The target is a lysozyme inhibitor LprI family protein from an unclassified Methylomonas.

Target sequence: MRALFFASLLFSYSRILLAESNCVVPNAHYEDIACAIEAFNSVEGQLNHTYKALFESMGSEDRAKLKEAQLAWVQFRDADTAFAYASSGEEGSLGALISTNHKLDITLERIKQLKGFAMDRTN

Starting nanobody, numbered sequentially along the chain: EVKLVESGGGLVQPGGSLRLSCAASGSTSGLILMGWYRQTPGKQRDLVADITPSGKTNYGDSVKGRFTISRDNTKNTVYLQMNSLKPEDTAVYYCYGITDIPELYWGQGTQVTVSS

Predicted complex (target, then binder):
Amino acid sequence: MRALFFASLLFSYSRILLAESNCVVPNAHYEDIACAIEAFNSVEGQLNHTYKALFESMGSEDRAKLKEAQLAWVQFRDADTAFAYASSGEEGSLGALISTNHKLDITLERIKQLKGFAMDRTN
Amino acid sequence: EVKLVESGGGLVQPGGSLRLSCAASGSTSGLILMGWYRQTPGKQRDLVADITPSGKTNYGDSVKGRFTISRDNTKNTVYLQMNSLKPEDTAVYYCYGITDIPELYWGQGTQVTVSS
């Protein structure tokens, strides 16, 4: 179930002007919207790192195709997340929690896809 | 991108009142929530209040009945009226805003000190 997504990193950078909060979520659901968004920012950092490593491993023609795919994926992610908020039927922080968890799920899946490309031709 | 600017903090005696403002500028059409957190050094941040564009409000337990959040949609500004202030309300108050994708934005913080 969702309890398997303990992958949240608690280390946040200076964009969060507050002292570190207890954002640990035992049941894999964030109850505080600021914590949920901070967790997503950490996962986005992982995505960007994974993308960069794959990008730098390629020749120029492959780089252009990867960049095009990633730009399209970012647009999809953001639109799908906004739709998840709109379709939730919830206003305020509860709707934002629902959409942030959706964004997290999509982003973790993309990280897996990109890692698969990096490994795809060792066999 | 959204920019948030707080104002109205200061020193006030116990039992007094203070009004904070937070003005949003930039790409504000996507904002779905605005409000305040507060933080005392060495403690976890504490949700104070937030409000939706439709006017739906939420309050932290420690301020319920004493604080009132409101908004002026024409100015993209939210207000926090703080009444019956106590020494335990002393903190840095941070405006925050959330968009529909969602993205989180913070203001610079404004100090509120409740002391005789």
């Amino acid at each position: 179930m969702r309890a398997l997504f303990f992958a949240s990193l608690l280390f946040s950078y200076s964009r969060i002007l507050l002292a570190e909060s207890n954002c640990v979520v035992p049941n894999a659901h964030y109850e505080d919207i600021a914590c949920a968004i901070e967790a997503f920012n950490s996962v986005e950092g992982q995505l960007n790192h994974t993308y960069k490593a794959l990008f730098e491993s390629m020749g120029s023609e492959d780089r252009a195709k990867l960049k095009e795919a990633q730009l399209a994926w970012v647009q999809f992610r953001d639109a799908d997340t906004a739709f998840a908020y709109a379709s939730s039927g919830e206003e305020g922080s509860l709707g934002a929690l629902i959409s942030t968890n959706h964004k997290l799920d999509i982003t973790l899946e993309r990280i897996k896809q990109l890692k698969g490309f990096a490994m795809d031709r060792t066999n | 991108e959204v920019k948030l600017v707080e104002s109205g903090g200061g020193l006030v005696q116990p039992g007094g009142s203070l009004r904070l403002s937070c003005a949003a500028s930039g790409s504000t059409s996507g904002l779905i929530l605005m409000g305040w957190y507060r933080q005392t050094p060495g403690k976890q941040r504490d949700l104070v209040a937030d409000i939706t564009p439709s006017g739906k409000t939420n309050y932290g337990d420690s301020v319920k009945g004493r604080f009132t959040i409101s908004r002026d949609n024409t100015k993209n500004t939210v207000y926090l009226q703080m009444n019956s202030l106590k020494p335990e309300d002393t903190a840095v108050y941070y405006c925050y805003g959330i968009t529909d994708i969602p993205e989180l934005y913070w203001g610079q913080g404004t100090q509120v000190t409740v002391s005789s």

Every structure and binding outcome here comes from computation, not from experiment.

## Mutant 1

What do I32->H in the nanobody's CDR1 loop and I101->V in its CDR3 do?

Prediction: Predicted affinity falls sharply, so the starting nanobody remains the working design. Originally, I32 rests against target Y85, while I101 meets target D78 and hydrogen-bonds through its backbone to target K103. The mutant cannot be placed reliably, and neither swap can be blamed alone.

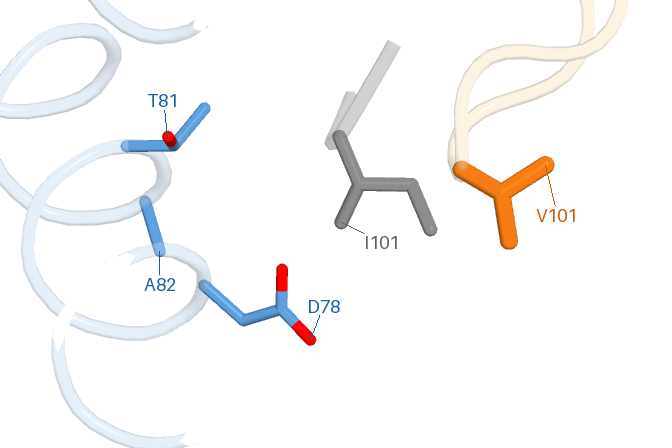
I101->V near target D78, T81 and A82, with the old side chain gray, the new one orange and target residues blue. These views use one predicted model apiece and draw its polar contacts as dashes; the description keeps to bonds found in a majority of the models.

## Mutant 2

How do two aromatic swaps fare, L33->Y in CDR1 and L104->W in CDR3?

Prediction: There is a large fall in predicted affinity, and both leucines stay. Binder L33 lies against target G92 and S93, and L104 against target A34 and I37. The rings may be too bulky there, though no dependable structure confirms this.

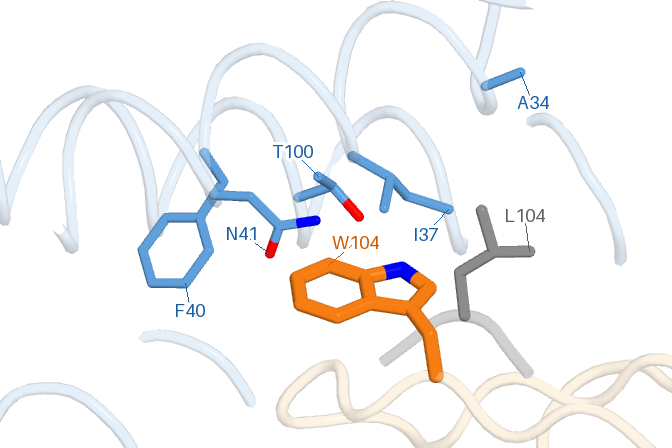
L104->W beside target A34, I37, F40 and N41.

## Mutant 3

What follows from P102->G in CDR3?

Prediction: Predicted affinity rises, and this becomes the working design. Proline presses against target I37 and T100, whereas glycine only grazes that area. Binder K56 gains a hydrogen bond to the target's E91 backbone, and R45 loses contact with target S21. Glycine's flexibility may let the loop settle more comfortably.

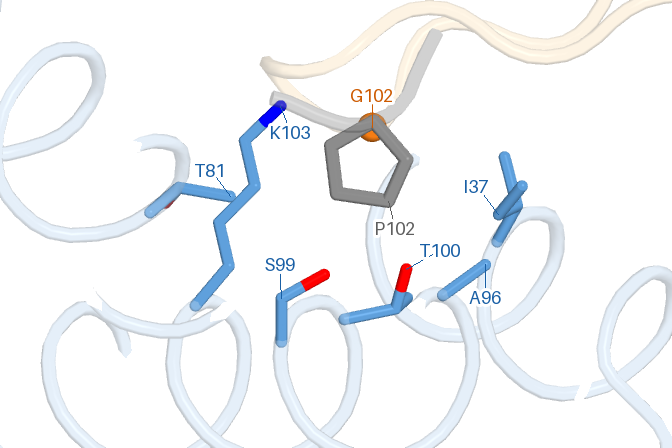
P102->G among target I37, T81, T100 and K103.

## Mutant 4

What happens when CDR3 takes I101->T and L104->G?

Prediction: The pair raises predicted affinity, and both swaps are kept. T101 preserves the contact with target D78 and the backbone bond to target K103, while G104 gives up most of leucine's packing. Binder Y37 gains a hydrogen bond to the target's A34 backbone, Y96 meets target I33, and I98 trades target I33 and I37 for A96. The K56 bond is lost. Polar threonine may suit the neighboring aspartate, or glycine may allow a closer approach.

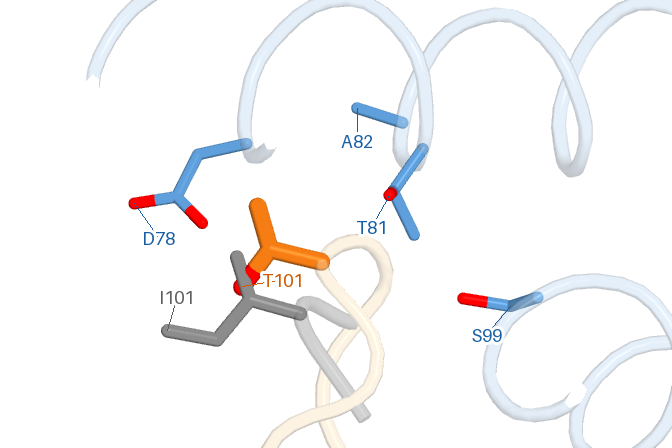
I101->T with target D78, T81, A82 and S99.

## Mutant 5

Does S54->T in CDR2 make a difference?

Prediction: Predicted affinity holds about level, and the working design keeps serine. Either residue hydrogen-bonds to target E91, which suggests the added methyl matters little. A new bond from binder Q44 to target N22 brings no clear benefit.

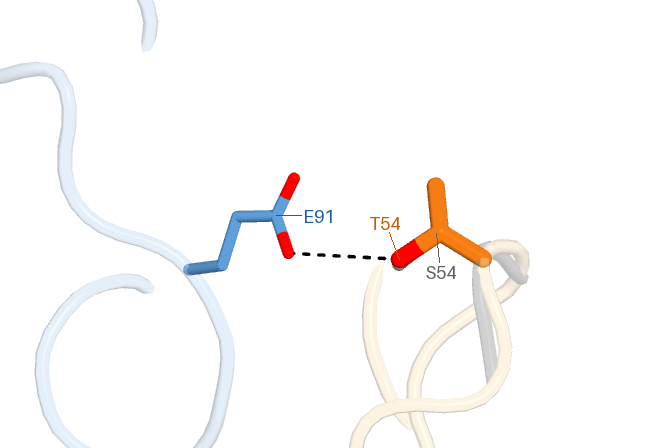
S54->T next to target E91.

## Mutant 6

How does CDR3 respond to T101->Y?

Prediction: Little changes in predicted affinity, so T101 stays. Tyrosine still contacts target D78, but backbone bonds from binder positions 101 and 100 to target K103 and A82 disappear. Gains may offset this: binder T99 forms a backbone bond to target S99, and I98 regains target I33 and I37.

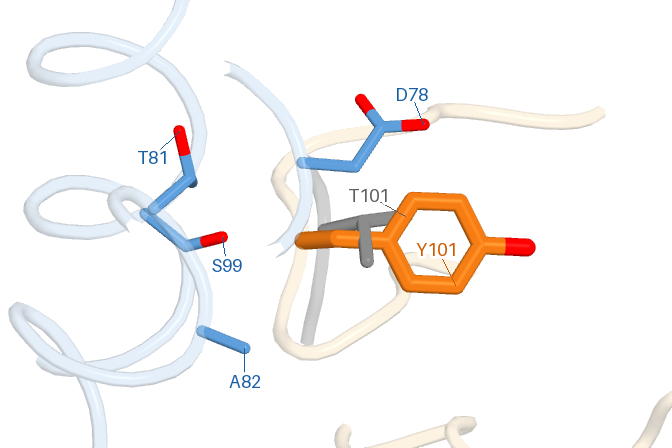
T101->Y near target D78, T81, A82 and S99.

## Mutant 7

What about two hydrophobic swaps in CDR3, T101->L and G102->I?

Prediction: Predicted affinity falls steeply, and neither is kept. L101 retains threonine's contacts, and I102 packs against target I37, A96, S99 and T100. However, binder I32 and I98 both lose target A96, and D100 loses its backbone bond to target A82. Bulk at 102 may displace more useful contacts, although that swap is not tested alone.

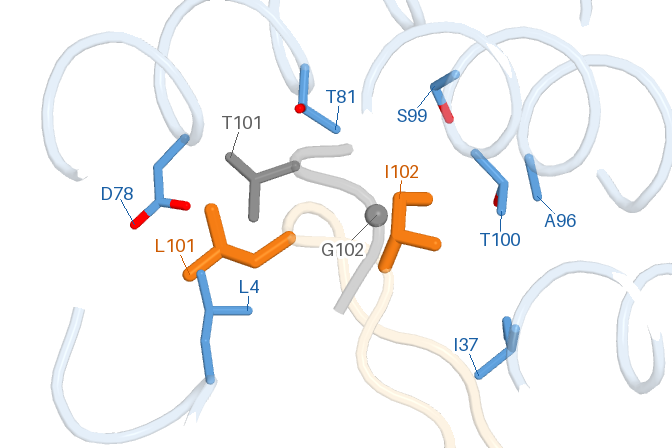
G102->I and T101->L amid target I37, D78, A96, S99 and T100.

## Mutant 8

Where do I32->E in CDR1 and Y96->Q in CDR3 lead?

Prediction: Predicted affinity falls far below that of the working design, which stands. Before the swaps, I32 contacts target Y85 and A96, and Y96 contacts target I33. Polar replacements probably suit these hydrophobic partners poorly, but the mutant's placement is too uncertain to tell.

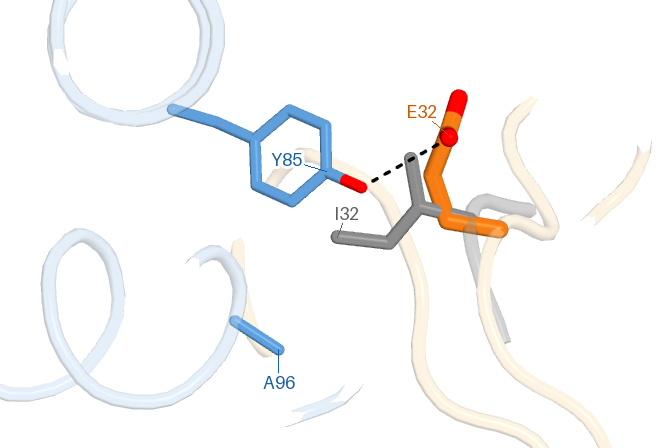
I32->E beside target Y85 and A96.

## Mutant 9

What is the effect of G104->H in CDR3?

Prediction: A steep fall in predicted affinity leaves glycine in place. Histidine packs against target I37, which glycine only brushes, and hydrogen-bonds to target N41. These contacts look favorable and do not explain the result. The nanobody also shifts on the target, so making room for the ring may compromise the overall fit.

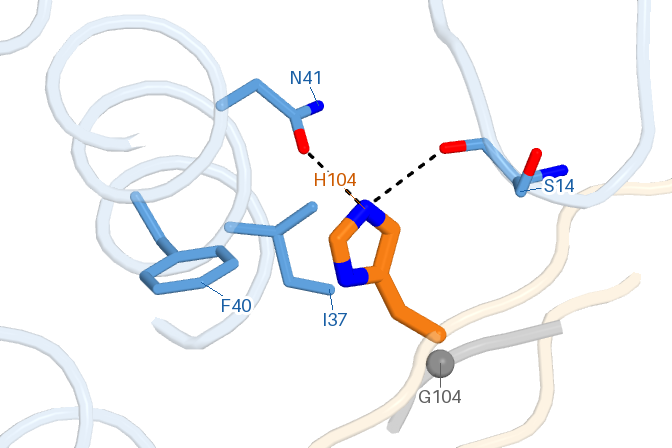
G104->H with target S14, I37, F40 and N41.

## Mutant 10

How does the CDR3 pair I98->Y and G104->R perform?

Prediction: Predicted affinity falls heavily, and both are dropped. In the working design, I98 sits against target A96 and G104 skims target I37. The mutant has no trustworthy binding geometry, so crowding by either larger side chain is only a plausible cause.

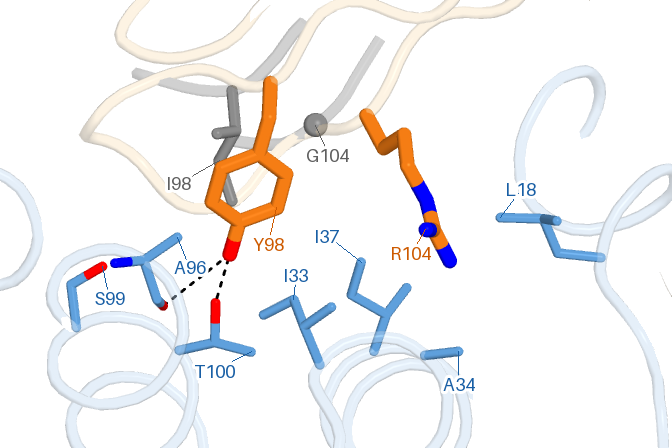
I98->Y and G104->R near target I33, A34, I37 and A96.

## Mutant 11

What does L33->F do in CDR1?

Prediction: It sharply lowers predicted affinity, and leucine remains. Phenylalanine keeps the contacts with target G92 and S93, and binder I98 picks up target I33 and I37. Framework Y37, however, loses its hydrogen bond to the target's A34 backbone. A rigid ring against this target loop may disturb the fit nearby.

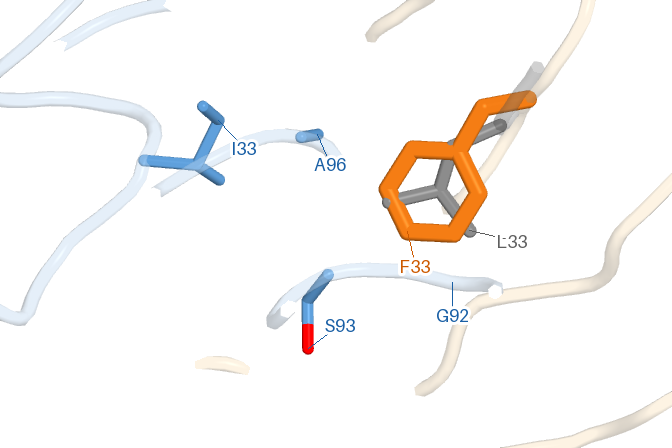
L33->F among target I33, G92, S93 and A96.

## Mutant 12

What comes of combining T52->R in CDR2 with I98->N in CDR3?

Prediction: Predicted affinity falls a long way, leaving the working design unchanged. Beforehand, T52 touches target E91 and I98 touches target A96. Arginine could in principle pair with the glutamate, but no reliable complex emerges. Its size, or the loss of a hydrophobic side chain at 98, may be responsible.

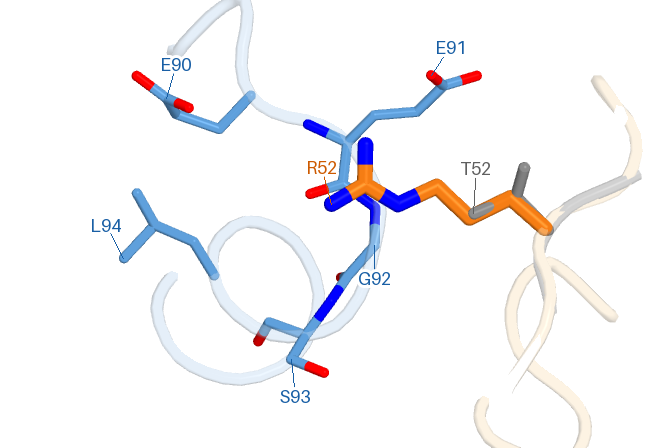
T52->R, laid onto the earlier design's pose, near target E90, E91, G92 and S93.

## Mutant 13

How does Y96->E in CDR3 turn out?

Prediction: The fall in predicted affinity is large, and tyrosine is retained. Y96 lies against target I33, while the glutamate's contacts cannot be established. Exchanging an aromatic ring for a charge beside a hydrophobic residue is probably costly.

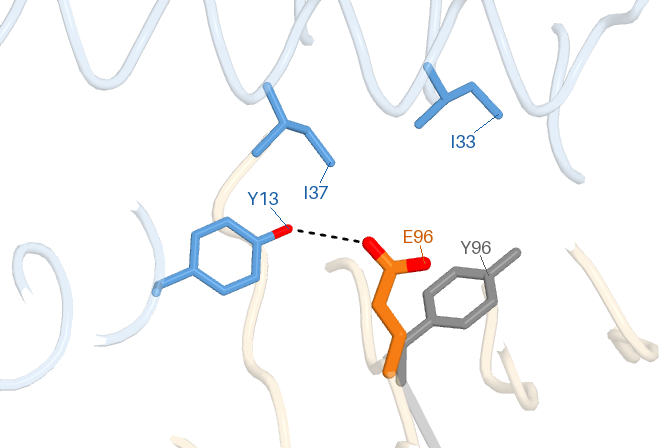
Y96->E beside target Y13, I33 and I37.

## Mutant 14

What results from I98->V and E103->T in CDR3?

Prediction: Predicted affinity rises, and both join the working design. V98 keeps the contact with target A96, and T103 hydrogen-bonds to target K103, which glutamate scarcely reaches. Binder L33 now also meets target A96, W106 meets target L17, and the T99 backbone bonds to target S99. Shorter side chains may permit a snugger fit, though the credit cannot be divided between them.

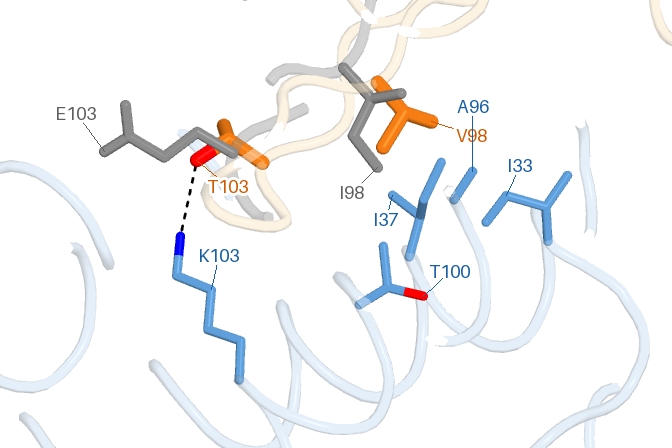
I98->V and E103->T with target I33, I37, A96, T100 and K103.

## Mutant 15

What happens with L33->V in CDR1 and T103->R in CDR3?

Prediction: Predicted affinity falls, so neither carries forward. V33 holds target G92 but loses S93 and A96. R103 loses the hydrogen bond to target K103, the nanobody shifts, and the backbones of T99, D100 and G102 all release target S99. Valine's shorter reach and repulsion between arginine and lysine could each contribute.

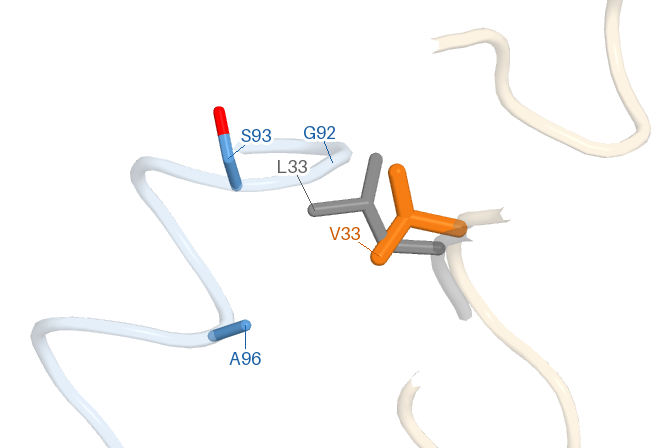
L33->V next to target G92, S93 and A96.

## Mutant 16

How do G102->R and G104->Y fare in CDR3?

Prediction: Together they greatly lower predicted affinity, and both glycines stay. The G102 backbone bonds to target S99, and G104 lightly touches target I37. Large side chains may keep the loop from seating against these helices, though the mutant yields no credible arrangement to inspect.

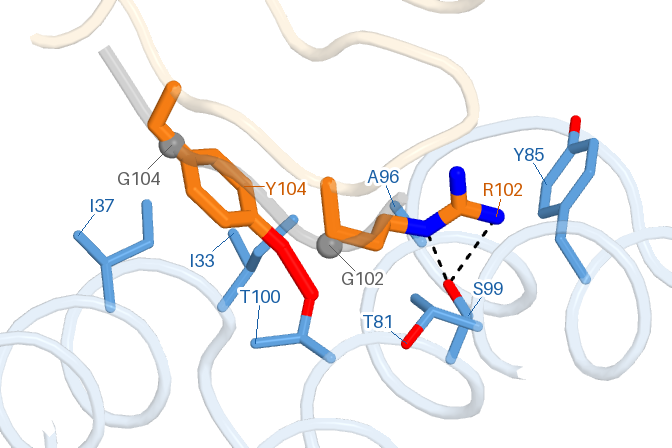
G102->R and G104->Y amid target I37, T81, A96, S99 and T100.

## What this target wants

The best design is mutant 14, which carries I98->V, I101->T, P102->G, E103->T and L104->G. Its predicted affinity is far above the starting nanobody's, and its interface is modelled with moderate confidence.

Final sequence: EVKLVESGGGLVQPGGSLRLSCAASGSTSGLILMGWYRQTPGKQRDLVADITPSGKTNYGDSVKGRFTISRDNTKNTVYLQMNSLKPEDTAVYYCYGVTDTGTGYWGQGTQVTVSS

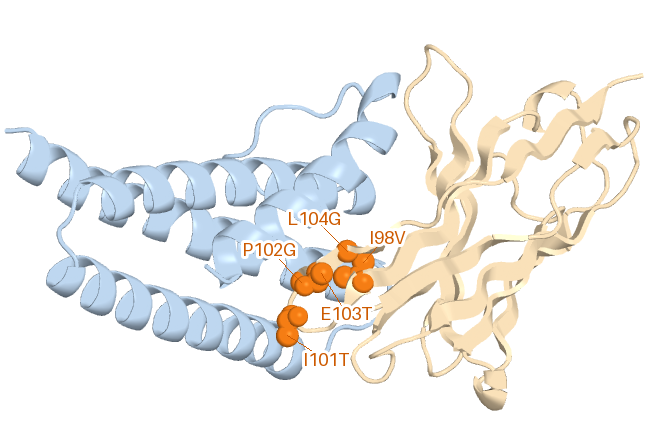
The final complex, with the target pale blue, the binder pale orange and side chains that differ from the start as orange spheres.

The predictions favor a CDR3 with small side chains, whose backbone hydrogen-bonds to target S99 and K103. That means glycine at 102 and 104 and, judging from paired swaps, valine at 98 and threonine at 103. Position 101 is more tolerant, accepting threonine or tyrosine.

Around this loop, they favor hydrophobic packing: binder I32 on target Y85 and A96, L33 on target G92, S93 and A96, and Y96 on target I33. Serine or threonine at 54 supplies a hydroxyl for target E91. Framework residues, never varied here, also contribute: Y37 bonds to target D32, R45 forms a salt bridge with target E38, and W106 lies against target Y13, L17, A34 and I37.

The predictions argue against an aromatic ring at binder position 33, a negative charge at 96, and bulky side chains at 102 or 104, even when these add contacts of their own.